The target is a lysozyme inhibitor LprI family protein from Paucibacter sp. TC2R-5, possibly a single domain of it.

Target sequence: MKSLLAFGVALQISSAYAQGVEPMPCMDAANTIEKNLCLGREVEALDKVISAQVSRIAAVLRGRDADEPVVRLAPAFASSQAKWQQFRDAECSFRSLSFGSGTGATAEFAFCKMEHGRLRLSHLQGFRYQ

The binder is a helical minibinder of 91 residues.

Starting sequence: SDDDSPEGHIRANQIFLQLWQVNFRLNALIKKYPPSSPEYQKRLKELKEEVEKLLEEAKKHFSPGHPIYRFAERFAQDFAAYVKKNEEEHQ

Structure prediction before any mutation:
């Protein structure tokens, strides 16, 4: 009974994870440059969504800082976001260059940036502010 | 060479990120100009020159076996072929 239930749940989770995994966009492009252009647009689209959420949070924090000026939450948040962007770029360029061959490095970079970007967006959307 | 130094890793990351940014700049050109226009062709060649400068930077500081040297070389080859194909299709 435990084994069947564990198997059933594991299979459902595996199927859900497989369906929930973002398709690898752009991999059917006609050449490397067109693939890179397509990946660039995917990263840009996600980064625009992240920027919009960052702007919403920053606006709320500016209002709270106006009420309690000594706290300065909006500048602290801007600094946190800037350092996250620097971290993502450094981590993803390192991961891509560590491949060694170079043929998939641009795709690996783009997927790495989108993976980190989706996680960051989830964290930004999950914050409760009043 | 800078192959394994901390300064080398920073430089390799910087070259990589600058090559990546060429993709955004090319996407912007495609939105702004028709591919057959003289303006597009001129700016596409200017981007190719920037890619070639980044390849020369990689060659200056890294051995041929280094990942950034190979990546920049492949990128420049693919980009040059892309530019040539565009010229052939629009002449």
């Amino acid at each position: 009974m435990k084994s069947l239930l564990a198997f059933g749940v594991a299979l459902q989770i595996s199927s859900a994870y497989a369906q929930g995994v973002e398709p690898m966009p752009c991999m059917d492009a006609a050449n490397t440059i067109e693939k890179n252009l397509c990946l660039g647009r995917e990263v840009e689209a996600l980064d625009k969504v992240i920027s919009a959420q960052v702007s919403r949070i920053a606006a709320v924090l500016r209002g709270r800082d106006a009420d309690e000026p000594v706290v300065r939450l909006a500048p602290a948040f801007a600094s946190s976001q800037a350092k996250w962007q620097q971290f993502r770029d450094a981590e993803c360029s390192f991961r891509s260059l560590s491949f060694g061959s170079g043929t998939g490095a641009t795709a690996e970079f783009a997927f790495c940036k989108m993976e980190h970007g989706r996680l960051r967006l989830s964290h930004l959307q999950g914050f409760r502010y009043q | 060479s800078d192959d394994d130094s901390p300064e080398g890793h920073i430089r390799a990351n910087q070259i990589f990120l600058q090559l990546w940014q060429v993709n955004f700049r090319l996407n912007a050109l495609i939105k702004k100009y028709p591919p057959s226009s003289p303006e597009y062709q001129k700016r596409l060649k200017e981007l190719k020159e920037e890619v070639e400068k980044l390849l020369e930077e990689a060659k200056k500081h890294f051995s041929p076996g280094h990942p950034i040297y190979r990546f920049a070389e492949r990128f420049a080859q693919d980009f040059a072929a892309y530019v040539k194909k565009n010229e052939e299709e629009h002449q």

The target's site is mostly helical. It includes a stretch from Thr32 to Lys48, another from Asp89 to Leu97, a loop around Gly102, and a stretch from Ala105 to Lys113. The binder faces it with helices 1 and 3.

Every structure and outcome here is a prediction, with no binding measurement behind it. Each round makes mutations in the reference, the best design so far, and compares the variant with it.

## Round 1: positions 12, 16 and 71

What does A12M/F16Y/F71N do to the starting design?

Result: It is predicted to weaken binding, and the reference stays. Binder Met12 reaches target Leu97, and Asn71 trades packing on target Ala105 for a hydrogen bond to the Gly102 backbone. Binder Tyr16 hydrogen-bonds to target Ser96 but loses the contacts Phe16 makes with Leu97 and Ala105. The new polar bonds may not repay the lost nonpolar packing.

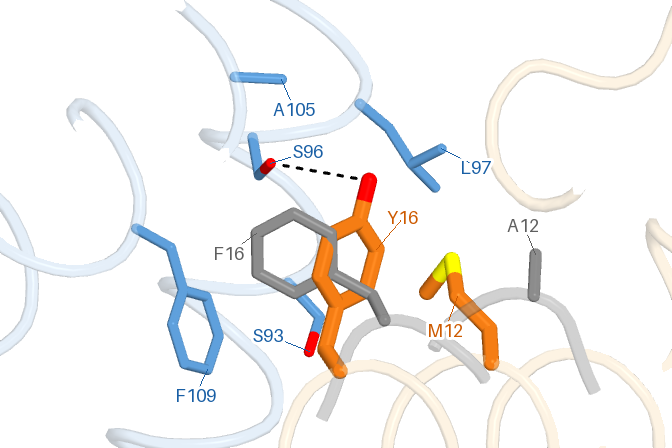
F16Y and A12M beside target Ser93, Ser96, Leu97, Ala105 and Phe109, with old side chains gray, new ones orange and target residues blue. Only one of the repeated predictions is pictured each time, with dashes for its possible hydrogen bonds; the text goes by what most predictions agree on, which may be fewer bonds.

## Round 2: position 23

How does N23I, in helix 1, fare?

Result: Predicted affinity rises, and N23I is carried forward. Binder Asn23 touches only target Asn36, whereas Ile23 also packs against Leu37. Binder Ile30 and Tyr82 now meet that leucine too. Replacing an amide with a branched hydrocarbon probably helps enclose Leu37 in a nonpolar cluster.

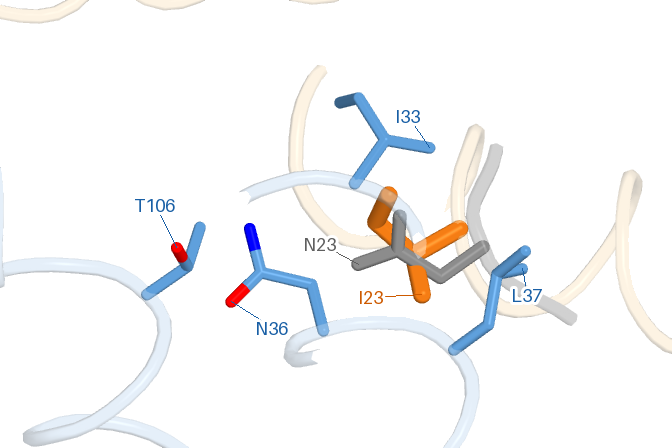
N23I with target Ile33, Asn36, Leu37 and Thr106.

## Round 3: positions 74 and 82

What follows from R74L/Y82S in helix 3?

Result: The variant scores far below the reference and is dropped. It has no reliably modelled pose, so its contacts cannot be read. In the reference, binder Arg74 only grazes the target, while Tyr82 covers target Ile33, Glu34 and Leu37. Losing that ring is the likelier cause, since serine is too small to replace it.

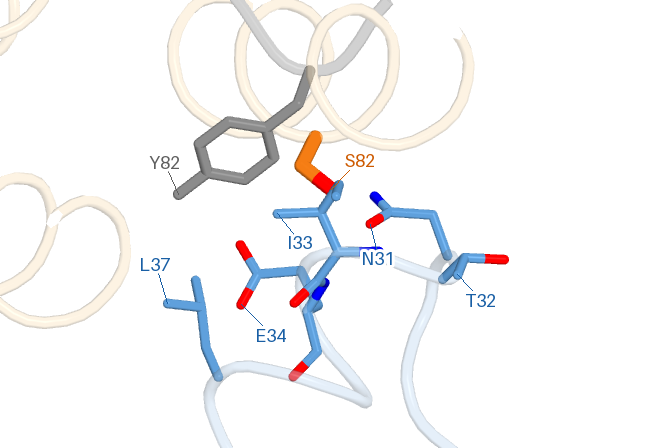
Y82S, overlaid on the earlier design's pose, near target Ile33, Glu34 and Leu37.

## Round 4: positions 75 and 78

Does F75R/D78Q change predicted binding?

Result: The variant is predicted to bind worse and is set aside. Binder Phe75 has no consistent target contact, and Arg75 adds a hydrogen bond to target Thr106. Gln78 rests on target Thr32 and Ile33, as Asp78 does. However, binder Phe71 leaves target Thr106 and Tyr82 leaves Leu37. A charge in place of a ring may unsettle the packing of helix 3.

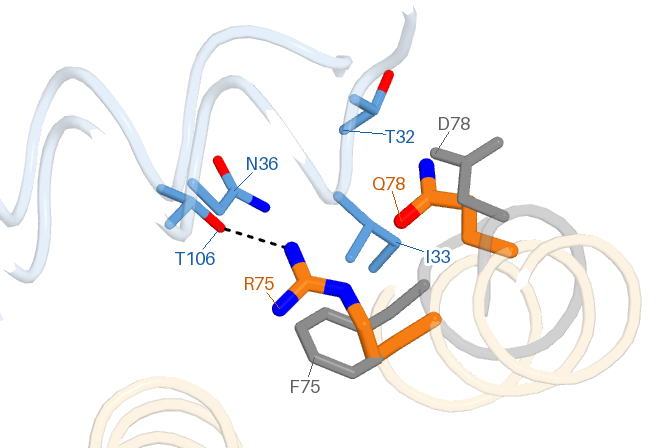
D78Q and F75R with target Thr32, Ile33, Asn36 and Thr106.

## Round 5: positions 16, 24 and 79

What is the effect of F16I/F24Y/F79L?

Result: Predicted affinity is essentially unchanged, so the reference stays. Binder Ile16 gives up target Ser96 but keeps Ser93, Leu97 and Phe109. Tyr24 lies against target Gly40 and Glu44, where Phe24 only brushes Glu44, and Leu79 takes over the contact with target Ile33. Aliphatic side chains seem acceptable at 16 and 79, though gains and losses could be cancelling.

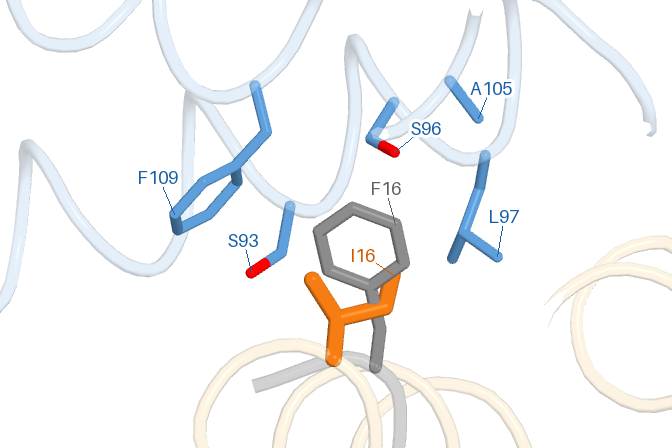
F16I among target Ser93, Ser96, Leu97, Ala105 and Phe109.

## Round 6: positions 26, 74 and 82

How does L26I/R74F/Y82R compare with the reference?

Result: Predicted affinity falls sharply, and none of these mutations is kept. Binder Ile26 still touches target Leu37, and Phe74 gains Gly102. Arg82 keeps target Ile33 and forms a salt bridge with Glu34 but loses Leu37, while binder Ile30 and Phe79 also lose their packing. An exposed charge pair may be a poor substitute for a broad ring, although position 82 is not tested alone here.

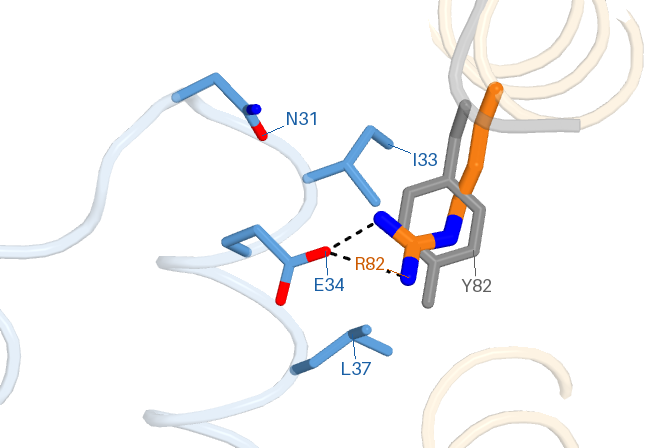
Y82R beside target Asn31, Ile33, Glu34 and Leu37.

## Round 7: positions 71 and 74

What happens with F71H/R74Q, opposite the target's loop?

Result: The pair is predicted to strengthen binding and joins the reference. Binder Phe71 leans on target Thr106, whereas His71 packs against Leu97, Ser101 and Gly102 and hydrogen-bonds to the Gly102 backbone. Gln74 settles on target Ser101 and Gly102, and binder Phe75 now reaches the loop. Neutral polar groups plausibly suit this exposed backbone. Asn71 makes a similar bond in round 1, so the bond alone guarantees nothing.

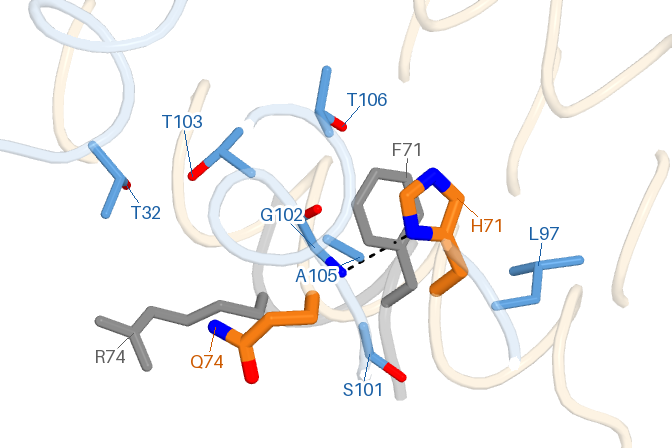
F71H and R74Q with target Leu97, Ser101, Gly102, Thr103 and Thr106.

## Round 8: positions 13, 30 and 77

What do the lysines of N13K/I30K/Q77K do?

Result: Together they are predicted to be damaging, and the reference stays. Binder Asn13 hydrogen-bonds to target Ser93, but Lys13 only skims Ala90 and Ser93. Lys30 retains packing on target Leu37 and adds a salt bridge to Glu34, while position 77 stays out of contact. The lost Ser93 bond is the most plausible cost.

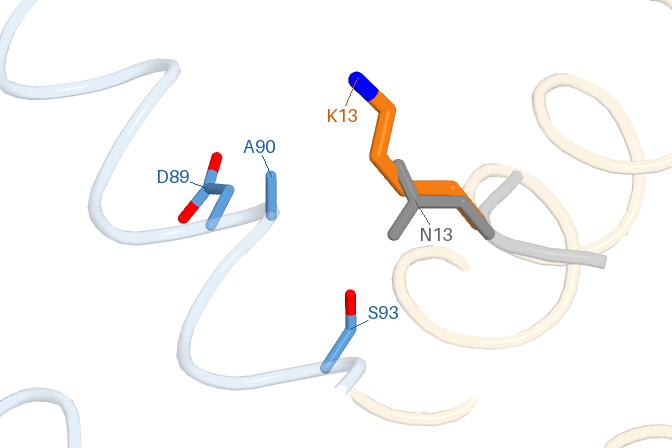
N13K near target Asp89, Ala90 and Ser93.

## Round 9: position 5

Does S5T, in the binder's N-terminal loop, matter?

Result: The variant scores level with the reference and is not adopted. Neither side chain makes lasting contact with the target, so an added methyl group has little to act on. Binder His71 slips off target Ser101 at no apparent cost.

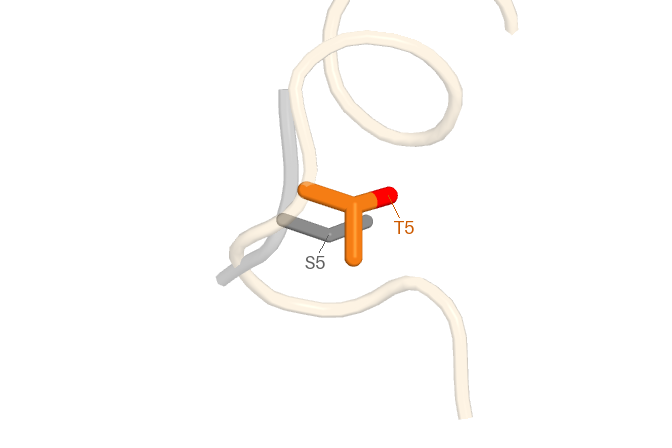
S5T, with no target residue close enough to draw.

## Round 10: positions 55 and 91

What comes of L55Y/Q91P?

Result: The pair is predicted to be tolerated, without benefit, so the reference stays. Binder position 55 is in helix 2 and position 91 ends the chain. Neither engages the target before or after mutation, which probably explains why such different chemistry matters so little.

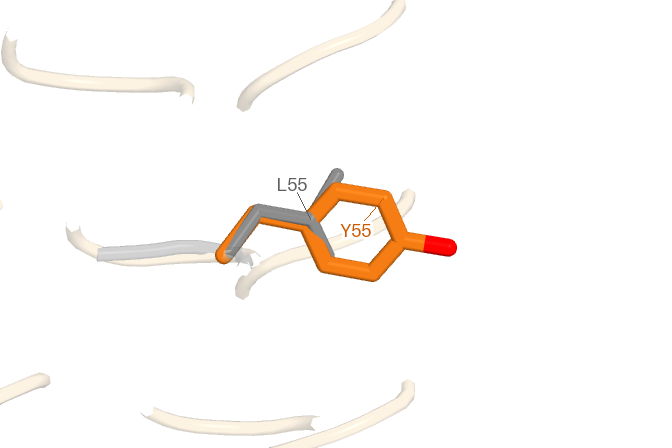
L55Y, with no target residue within drawing range.

## Round 11: positions 17, 20 and 70

How does the interface respond to L17H/W20L/R70T?

Result: The variant is predicted to bind much worse and is dropped. Binder Trp20 spans target Val43, Thr106, Phe109 and Ala110, while Leu20 reaches only Thr106 and Phe109. His17 keeps target Phe109 and exchanges packing on Asp89 for a hydrogen bond to Ser93. Position 70 remains marginal, beside target Ser101. Leucine probably underfills the space that the indole occupies between target helices.

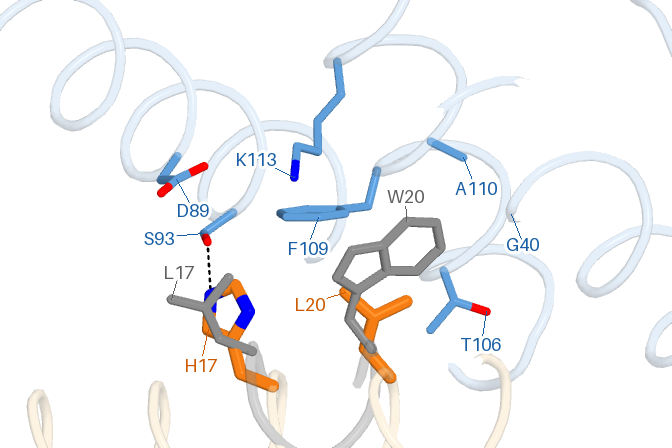
W20L and L17H with target Asp89, Ser93, Thr106, Phe109 and Ala110.

## Round 12: position 82

What does Y82W do on its own?

Result: Predicted binding holds steady, and Tyr82 stays. In the current reference, binder Tyr82 packs on target Ile33 and Glu34 and hydrogen-bonds to Glu34. Trp82 preserves the Ile33 contact and the bond. Both residues combine a flat ring with a hydrogen-bond donor, which may make them interchangeable here.

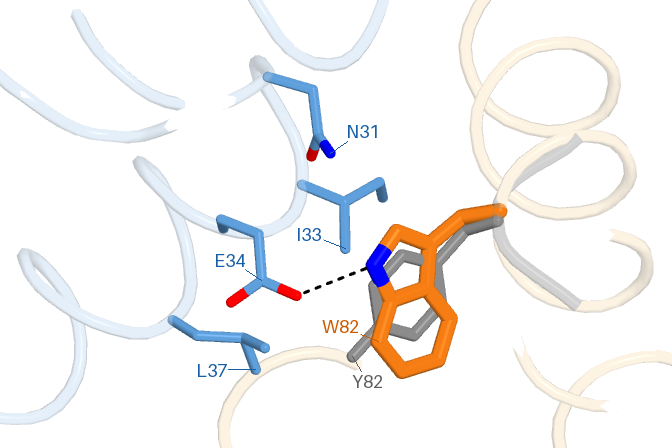
Y82W against target Asn31, Ile33, Glu34 and Leu37.

## Round 13: positions 16, 20 and 24

What does F16H/W20Q/F24Y do along helix 1?

Result: It is predicted to weaken binding greatly, and the reference stands. Binder His16 keeps most of the packing of Phe16 and hydrogen-bonds to target Ser93 and Ser96. Tyr24 stays on target Gly40. Gln20 loses target Val43 and Ala110, just as Leu20 does. That recurring loss suggests a need for bulk at 20, and burying polar groups near target Phe109 may add to the cost.

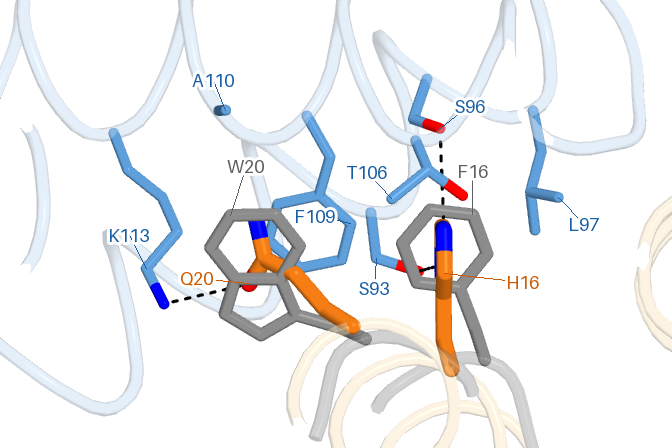
F16H and W20Q with target Ser93, Ser96, Leu97, Thr106, Phe109 and Ala110.

## Round 14: position 82

What does Y82I do on its own?

Result: Predicted affinity drops steeply, so Tyr82 remains. Binder Ile82 still touches target Ile33 but loses both the packing and the hydrogen bond with Glu34. Hydrophobicity alone is evidently insufficient. Taken with the serine, arginine and tryptophan variants, this points to a need for an aromatic ring that can also donate a hydrogen bond.

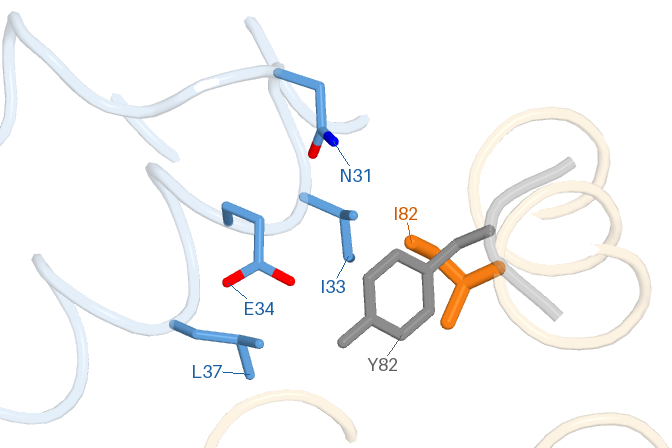
Y82I beside target Asn31, Ile33, Glu34 and Leu37.

## Round 15: positions 13, 27 and 79

Where does N13S/N27Y/F79Y place the design?

Result: It scores below the reference and is not kept. Binder Ser13 maintains the bond to target Ser93, and Tyr79 packs on Ile33. Asn27 hydrogen-bonds to target Arg41 and the Leu37 backbone, whereas Tyr27 merely rests on Arg41. Binder His71 also loses its hold on the target loop. The compact amide at 27 probably fits a polar arrangement that a ring cannot reproduce.

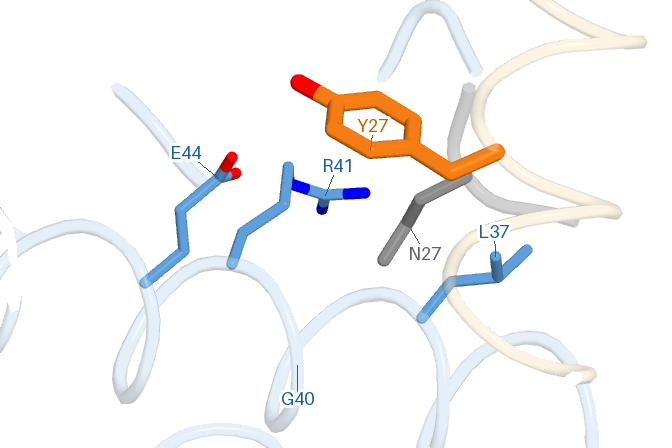
N27Y with target Leu37, Gly40, Arg41 and Glu44.

## Round 16: positions 16 and 71

How does F16Y/H71F fare?

Result: The variant is predicted to bind worse, leaving the reference in place. Binder Tyr16 keeps its packing and adds hydrogen bonds to target Ser96 and the Ala105 backbone. Phe71 cannot bond to target Gly102 and makes only glancing contact, and binder Gln74 leaves Ser101 and Gly102. Release of the loop may explain the decline, but Tyr16 also appears in round 1 and could share responsibility.

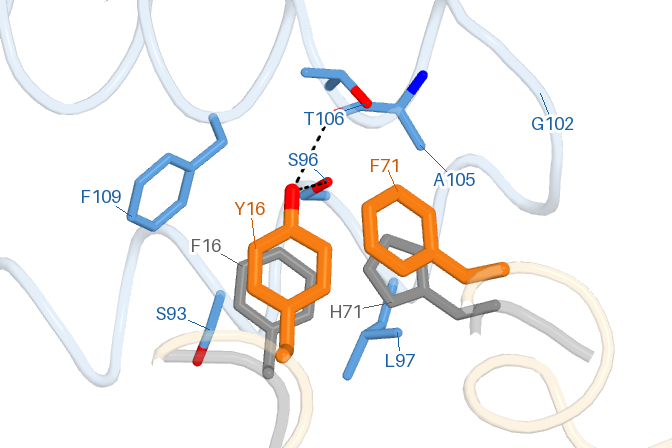
F16Y and H71F with target Ser96, Leu97, Gly102, Ala105 and Phe109.

## Round 17: positions 24, 30 and 68

What is the outcome of F24L/I30K/I68L?

Result: The combination is predicted to be advantageous and becomes the reference. Binder Leu24 extends its packing from target Gly40 to Glu44, Lys30 stays on Leu37, and Leu68 reaches Leu97, which Ile68 does not consistently touch. Binder Phe16 gains target Ala105 and Trp20 gains Gly40, while His71 shifts its packing to Ala105. A closer overall fit is plausible, though no single mutation can be credited. Keeping Lys30 here suggests it is not the main problem in round 8.

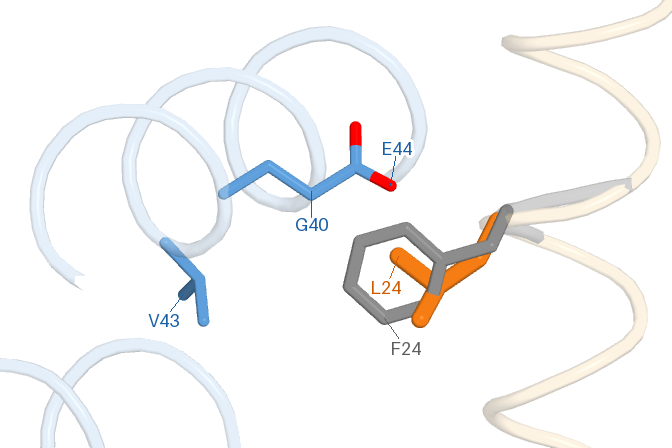
F24L beside target Gly40, Val43 and Glu44.

## Round 18: position 24

Does L24M make a difference?

Result: Predicted affinity stays about the same, and Leu24 is retained. Binder Met24 keeps target Gly40 but lets go of Glu44, which forms a salt bridge with binder Lys31 instead. The changes may offset each other, and either aliphatic side chain appears able to cover the glycine.

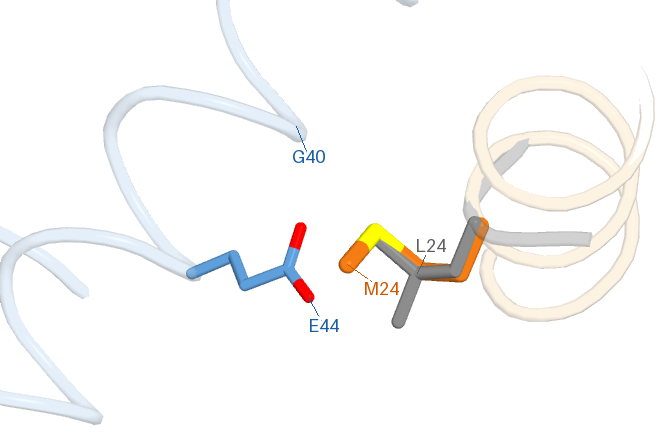
L24M with target Gly40 and Glu44.

## Round 19: positions 12, 16 and 78

What do the larger side chains of A12I/F16W/D78F do?

Result: The variant scores far below the reference and is dropped. Binder Ile12 gains target Leu97, and Phe78 adds Thr103 to its contacts with Thr32 and Ile33. However, binder Trp16 and Leu68 lose target Leu97, Gln74 leaves Thr103, and Asn13 loses its bond to Ser93. The added bulk may push neighbouring residues out of place.

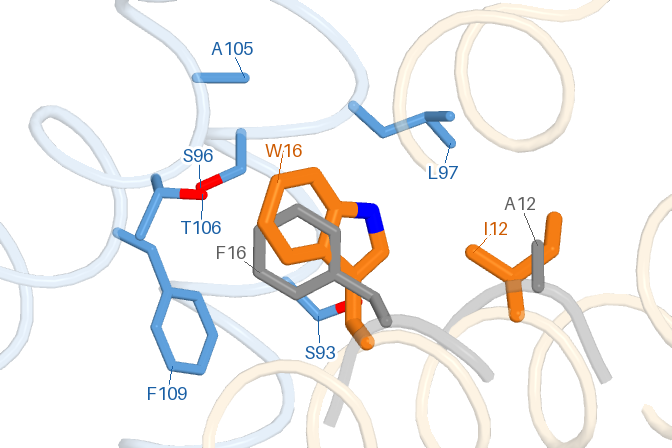
F16W and A12I with target Ser93, Ser96, Leu97, Ala105 and Phe109.

## The resulting design

The best design comes from round 17 and carries N23I/F24L/I30K/I68L/F71H/R74Q. It is predicted to bind far better than the starting design, with a confidently modelled interface.

Final sequence: SDDDSPEGHIRANQIFLQLWQVILRLNALKKKYPPSSPEYQKRLKELKEEVEKLLEEAKKHFSPGHPLYRHAEQFAQDFAAYVKKNEEEHQ

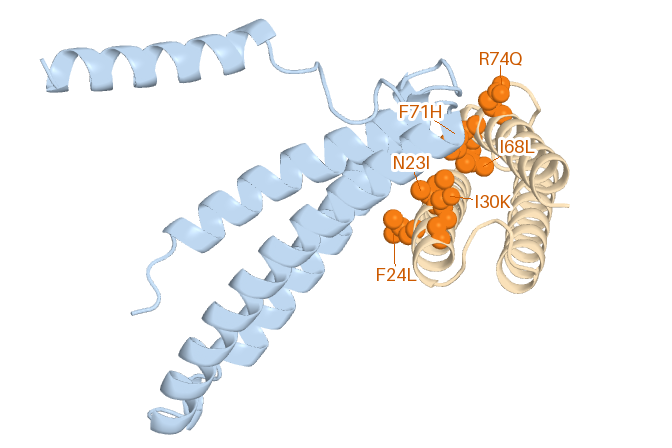
The final complex, with the target pale blue, the binder pale orange and side chains that differ from the start as orange spheres.

## What this target wants

Along binder helix 1, the predictions favor a nonpolar core. Trp20 spans target Gly40, Val43, Thr106, Phe109 and Ala110, with Leu17 beside it on Phe109. Position 16 suits phenylalanine, or perhaps isoleucine, against target Leu97 and Phe109. Ile23, the only predicted gain isolated by a single mutation, joins Leu26 on target Leu37, and leucine or methionine at 24 covers Gly40. Short polar residues flank this core, with Asn13 bonding to target Ser93 and Asn27 to Arg41 and the Leu37 backbone.

On binder helix 3, the predictions favor tyrosine or tryptophan at 82, facing target Ile33 and Glu34. They also favor the neutral polar pair His71 and Gln74 near the target loop and, as part of a combination, Leu68 against target Leu97.

The clearest thing to avoid is losing the ring at binder position 82. Variants with a smaller residue at 20, or a polar or oversized ring at 16, also have lower predicted affinity, though always alongside other mutations. New hydrogen bonds and salt bridges do not appear to make up for lost packing, and the mutations tried solely away from the interface bring no predicted gain.